# Shaping a minibinder against a Roseimaritima FHA domain-containing protein

A single tryptophan sits among the strands and loops that form this binding site, with hydrophobic side chains and charged groups around it. The target is an FHA domain-containing protein from Roseimaritima, possibly just one domain of it, and the binder is a helical protein of 75 residues.

Target sequence: MMTLSTPNDQVRHSGSPDSWVLWVDGSGGFLIVDQSQVTIGGPASEREATIGVQADLHRREAALSRHRGEYRIEPLDGRVSIAEQMITETVSLRAGEPFTLGSHVRFWFHQPHPLSASAKLSVEPRTRLRPHVDAVLWLDDTLVLGPSDDCHVQVPHAEGPLVLMRRGARWQVKPTVGKVAWRALTPGRRLDGLGISMTLEPR

Starting binder: MKAIIKKLKKLMEEQKDQKYTVDEITEILNELVKEFGATTPRIFAKLFVLLRKAGYSVDETDEILERVEEVVEKM

All structures and outcomes here are computed, not measured, with each effect coming from a comparison of predicted interfaces. Residues numbered up to 75 are the binder's, and those above 100 are the target's.

At the start, binder helix 3 runs across the site, setting F48 against target T142, V163, M165 and W182, the tryptophan. Helix 4 also meets W182, while helix 1 touches target L115. Each design is compared with the parent sequence, meaning the best one so far.

## Design 1: R42N, K46R, V58L

Q: What do R42N and K46R in helix 3 do alongside V58L in helix 4?

A: The design ranks far lower, and the model cannot place it reliably. In the parent sequence, R42 and K46 both form salt bridges with target D150, and V58 rests on M165, R167 and W182. Asparagine may be too short to reach D150, but any of these mutations could be responsible.

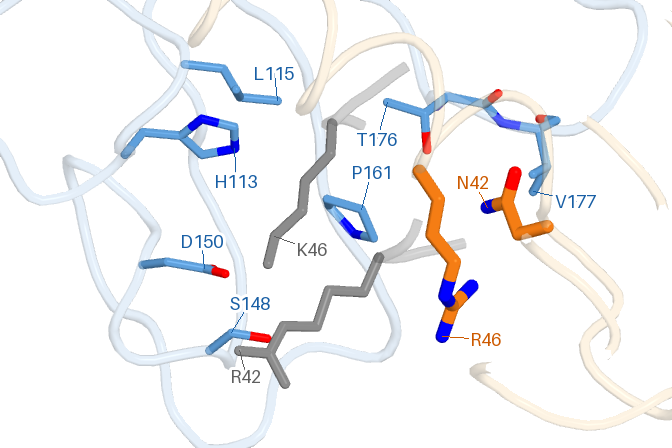
K46R and R42N, laid onto the parent's pose near target H113, L115, S148 and D150, with old side chains gray, new ones orange and target residues blue. Here and below, any dashes link polar atoms that lie close in one sampled model; the text goes by what most predictions agree on, which may be fewer bonds.

## Design 2: P41S, E66R, E69S

Q: How does the binder fare with P41S, E66R and E69S?

A: The modelled interaction gets much weaker, with no dependable pose. P41, in helix 3, normally lies against target P161 and V177. In helix 4, E66 touches K179, and E69 touches V177 and hydrogen bonds to the G178 backbone. Serines offer less packing surface, and arginine may repel K179, though these effects cannot be separated.

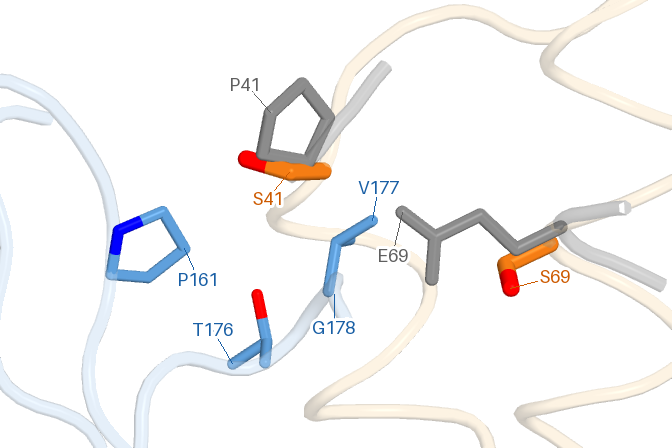
P41S and E69S, shown with target P161, T176, V177 and G178.

## Design 3: M1F, R42H, V58F

Q: What follows from the ring-bearing side chains of M1F, R42H and V58F?

A: They are predicted to impair binding severely, leaving the pose uncertain. M1 has no stable contact to lose, so suspicion falls on the other two. Histidine may fail to replace arginine at target D150, and phenylalanine may crowd the space beside W182.

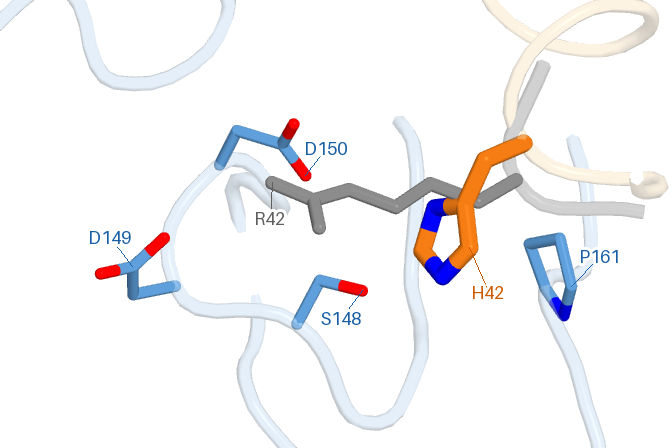
R42H, laid onto the parent's pose beside target S148, D149, D150 and P161.

## Design 4: K9H, K46P, E69K

Q: Where do K9H, K46P and E69K leave the ranking?

A: The design is far inferior by the score and has no convincing placement. Proline plausibly disrupts helix 3 while removing the K46 salt bridge to target D150. However, the contacts of K9 with L115 and of E69 with V177 and G178 are also at stake.

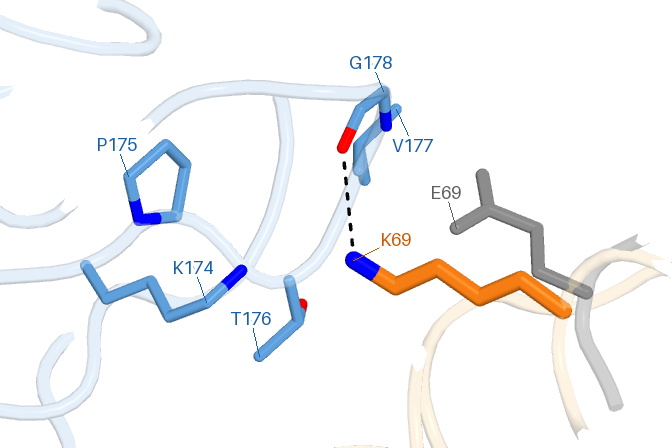
E69K, shown with target K174, T176, V177 and G178.

## Design 5: R42M

Q: What is the effect of R42M alone?

A: It ranks far lower, and no reliable complex emerges. The parent's R42 lies against target S148 and pairs with D150. Methionine is long and flexible too, but cannot donate a hydrogen bond, which suggests that this position needs a polar group able to reach the aspartate.

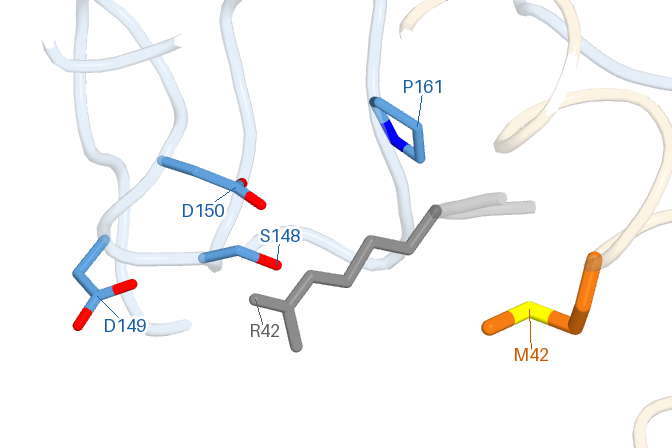
R42M, overlaid on the parent's pose near target S148, D149 and D150.

## Design 6: A45S, K53E, A54M

Q: How do A45S, K53E and A54M, all in helix 3, affect the design?

A: The modelled interaction weakens sharply, and the binder's position becomes uncertain. Beforehand, A45 nestles against target P161 and T176, K53 grazes L115, and A54 makes no lasting contact. The new glutamate could be unwelcome near target D140 and D141, but no mutation is isolated. The starting binder remains the parent sequence.

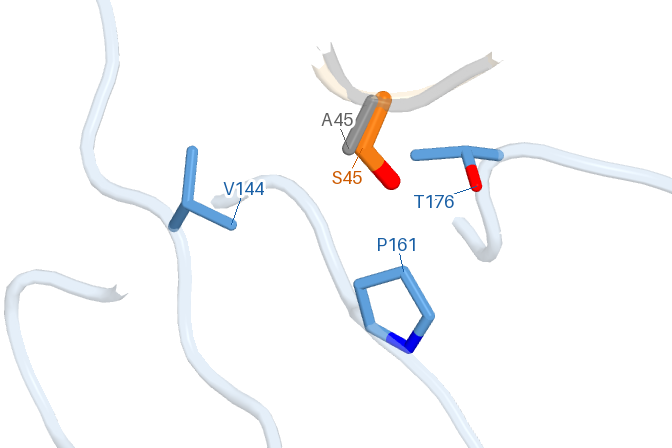
A45S, placed on the parent's pose with target V144, P161 and T176.

## Design 7: A45T

Q: What does A45T do by itself?

A: The ranking is essentially unchanged. Threonine keeps the contact with target P161, reaches V144 and hydrogen bonds to T176, while binder F48 trades contact with T142 for T176. A methyl and a hydroxyl appear to fit this partly polar spot, yet bring no net gain, so the mutation is not kept.

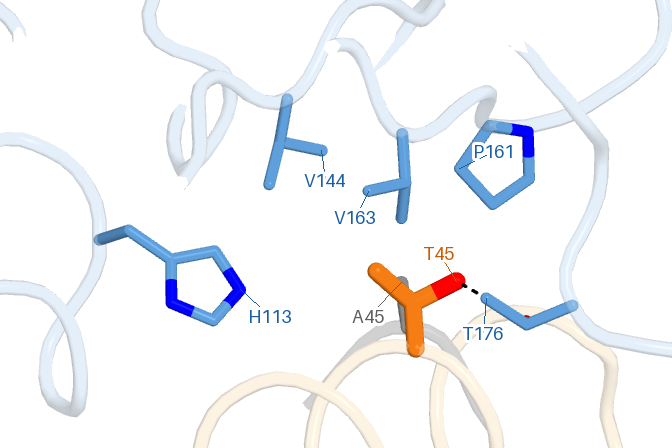
A45T, shown with target V144, P161, V163 and T176.

## Design 8: K46Y

Q: What happens when K46Y puts an aromatic ring in helix 3?

A: It is predicted to improve binding greatly. Lysine touches target H113 and L115 and forms a salt bridge with D150. Tyrosine keeps those partners, now hydrogen bonding to D150, and adds P114. Helix 1 also engages more, with I5 meeting P114 and both L8 and M12 meeting L115.

The ring probably gives this loop a broad surface to lie against while the hydroxyl satisfies the aspartate. This design becomes the parent sequence.

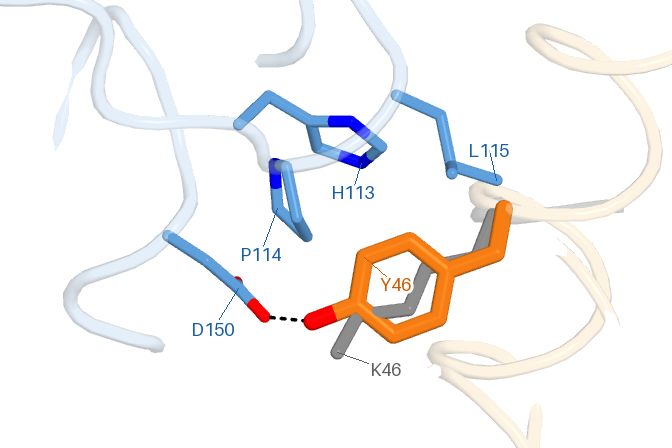
K46Y, shown with target H113, P114, L115 and D150.

## Design 9: M12R, K53Q, D59E

Q: What comes of combining M12R, K53Q and D59E?

A: The design ranks lower. In helix 1, R12 gives up methionine's contact with target L115. Q53 skims L115 and A117 just as lysine does, and E59 in helix 4 gains a salt bridge with R167. The lost packing could matter, but the decline cannot be assigned to one mutation.

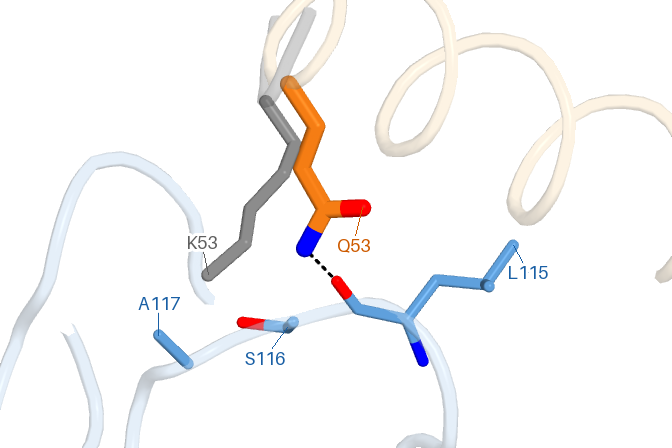
K53Q, shown with target L115, S116 and A117.

## Design 10: Y46I

Q: How does isoleucine compare with tyrosine in Y46I?

A: It is far inferior by the score. Isoleucine retains only target L115, losing H113, P114 and the hydrogen bond to D150. Hydrophobicity alone seems insufficient here, where lysine and tyrosine both offer greater reach and a polar tip. Y46 stays.

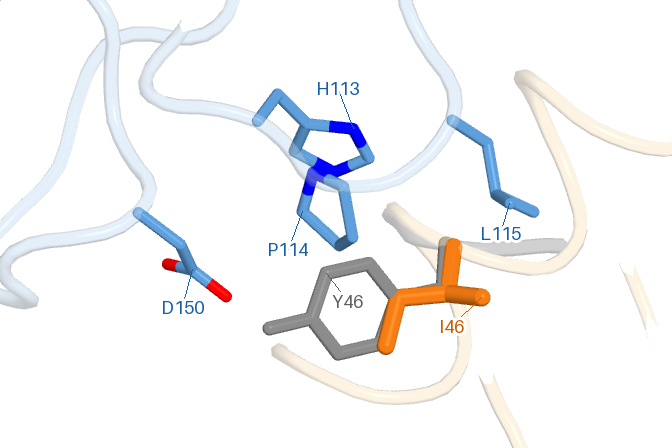
Y46I, shown with target H113, P114, L115 and D150.

## Design 11: M12R, A45T, A54M

Q: What do M12R, A45T and A54M do together in the Y46 background?

A: The modelled interaction gets stronger. Where alanine touches only target P161, T45 adds V144 and hydrogen bonds to T176. Contact with T176 also passes from binder F44 to F48. R12 merely brushes L115, which methionine packs against, and position 54 still has no stable target contact.

T45 offers the most visible explanation, but A45T alone is neutral in the starting binder, so the credit stays with the combination. All three mutations enter the parent sequence.

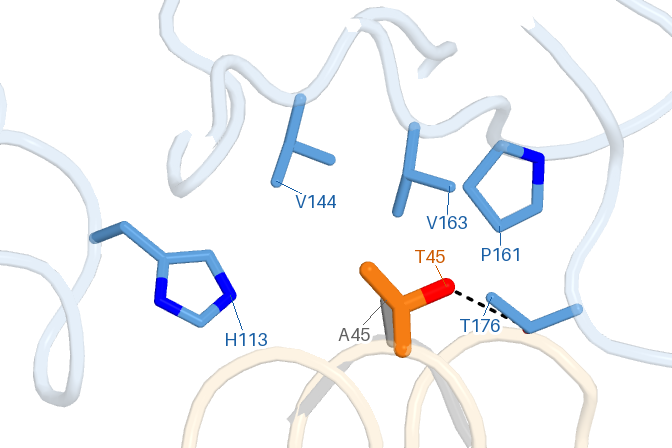
A45T, shown with target H113, V144, P161 and T176.

## Design 12: R12W, T45L, V58Y

Q: How does the interface respond to R12W, T45L and V58Y?

A: The design ranks far lower, without a trustworthy pose. Leucine lacks the hydroxyl that T45 offers target T176 and may be too large beside V144 and P161. Tyrosine could crowd M165, R167 and W182, and tryptophan replaces an arginine that hardly reaches L115. Excess bulk is plausible, but its source is unresolved.

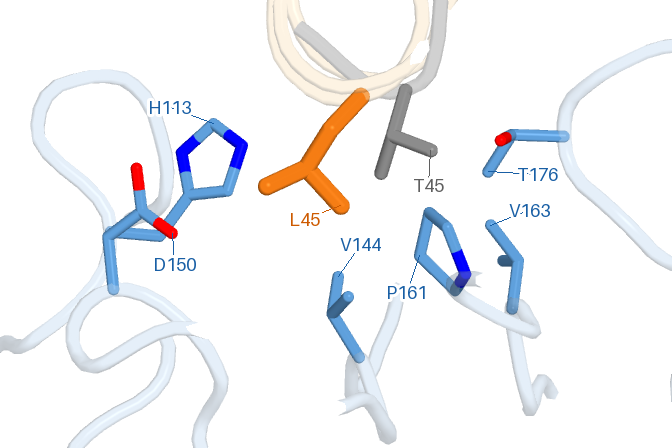
T45L, shown with target V144, P161, V163 and T176.

## Design 13: Q15N

Q: What does shortening a helix 1 side chain with Q15N do?

A: It is predicted to impair binding greatly. Neither residue holds a contact with the target, yet binder K9 loses L115 and F48 loses T142. Asparagine is less favorable in helices than glutamine, so an indirect shift is possible, but the contacts do not explain the size of the drop.

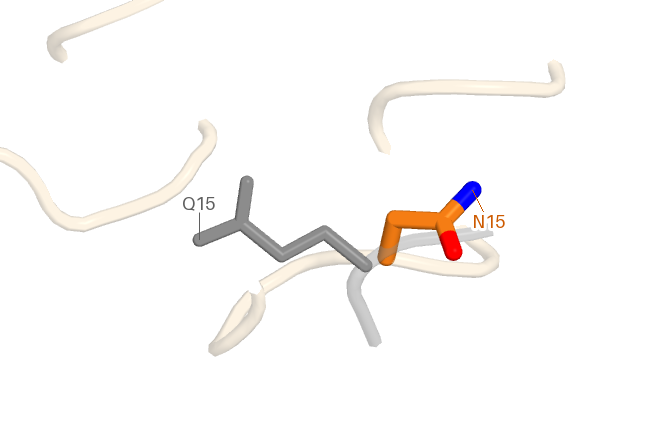
Q15N, with no target residue near enough to be drawn.

## Design 14: D59E

Q: What does D59E do on its own?

A: The modelled interaction gets much weaker. The longer side chain makes a new salt bridge with target R167, and binder F44 and L65 pick up T176. However, K9 loses P114 and L115, and K53 loses its salt bridge with D140.

Reaching R167 may shift the binder at the expense of other contacts. Design 9 also carries this mutation and ranks below its parent, so an added salt bridge is no guarantee of a gain.

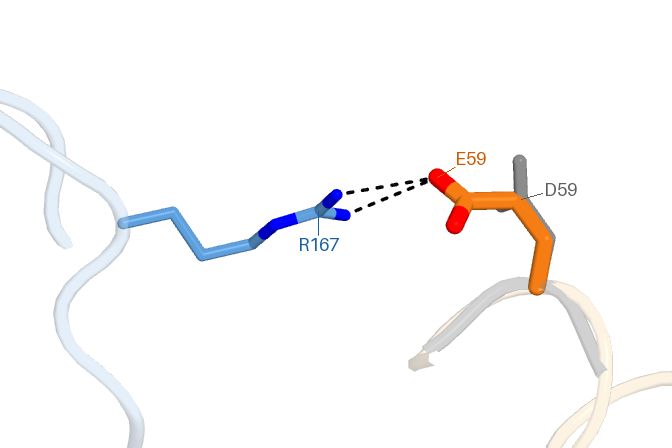
D59E, shown with target R167.

## Design 15: R42Q, E66D, E70F

Q: How does a design with R42Q, E66D and E70F rank?

A: It is about level with the parent sequence. Q42 stays against target S148 and replaces the D150 salt bridge with a hydrogen bond. In helix 4, D66 only grazes G178 and K179, and F70 forfeits glutamate's salt bridge with K179. Binder T45 switches its hydrogen bonding from T176 to H113, while P41 and F44 take up contact with T176.

With Y46 present, position 42 apparently can do without a charge if it still bonds to D150. These mutations are not carried forward.

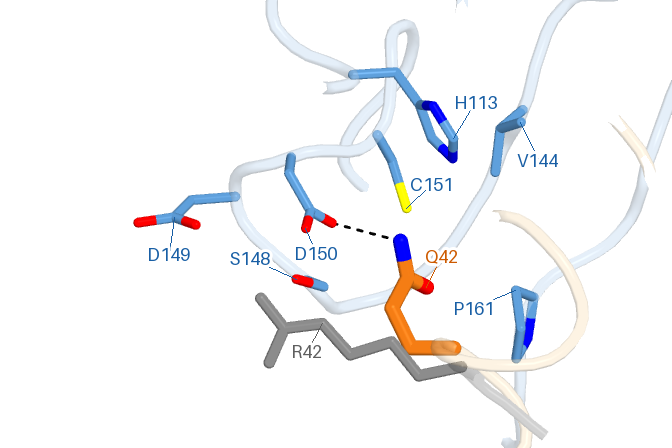
R42Q, shown with target S148, D149, D150 and P161.

## Design 16: L50N

Q: What is the consequence of L50N in helix 3?

A: The design is far inferior by the score. Leucine only lightly touches target L115, and asparagine makes no stable contact. Elsewhere, binder K9 loses P114, F48 loses T142 and E70 loses its salt bridge with K179. Such scattered losses suggest that L50 supports the binder's own fold.

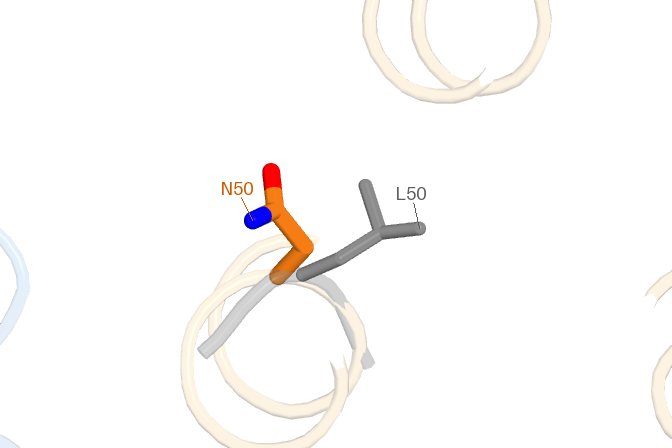
L50N, with the old binder laid onto the new pose and no target residue close enough to draw.

## Design 17: T40S

Q: What does T40S do in the loop just before helix 3?

A: It ranks lower. Neither threonine nor serine has a lasting target contact, so the contacts offer no explanation. The methyl group might help position the start of the helix. T40 stays.

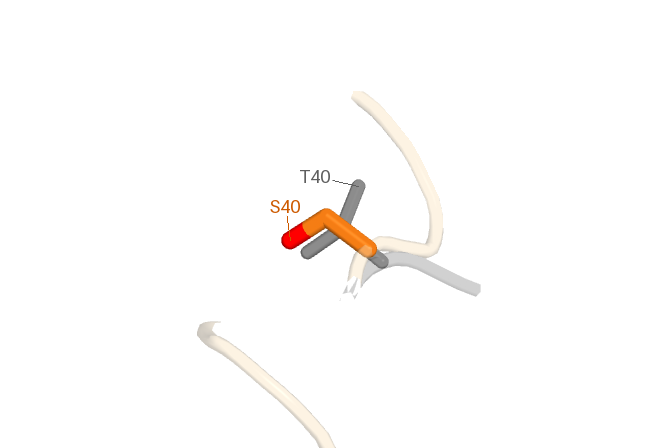
T40S, with no target residue within drawing range.

## What this target wants from a binder

The best sequence is design 11, which carries M12R, A45T, K46Y and A54M. It ranks far above the start and has a confidently predicted interface.

Final binder: MKAIIKKLKKLREEQKDQKYTVDEITEILNELVKEFGATTPRIFTYLFVLLRKMGYSVDETDEILERVEEVVEKM

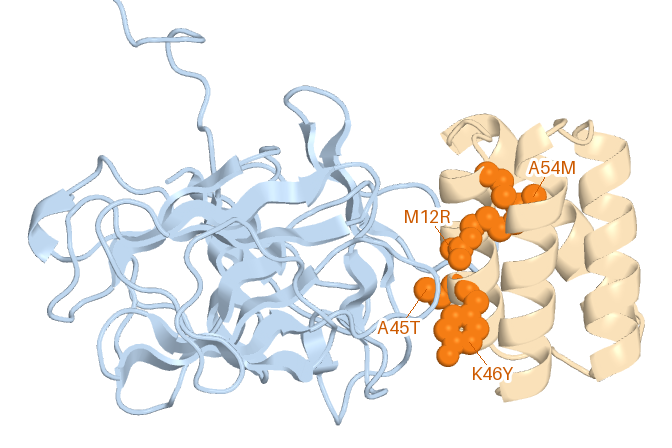
The whole final complex, with the target pale blue, the binder pale orange and side chains that differ from the start as orange spheres.

The predictions favor an interface carried by helix 3. The clearest preference is tyrosine at 46, spanning target H113, P114 and L115 and hydrogen bonding to D150. Position 42 suits a long hydrogen bond donor for that same aspartate: arginine, or glutamine in the one combination tried. Position 45 accepts alanine or threonine, the latter touching V144 and P161 and bonding to T176.

The best model also places aromatic F48 against V163, M165 and W182, compact V58 beside W182, and P41 against P161 and V177. V49, L8 and K9 surround L115. Around the edge, binder R52 and K53 pair with target D141 and D140, and binder D62 and E70 with K174 and K179. These contacts are not tested by single mutations, so their importance is less certain.

The predictions disfavor methionine at 42, isoleucine at 46 and glutamate at 59. Larger residues at 58, and leucine at 45, appear only in combinations that rank far lower, which warrants caution. The predictions also favor keeping Q15, T40 and L50, where replacements lower the ranking even though these residues have little or no contact with the target.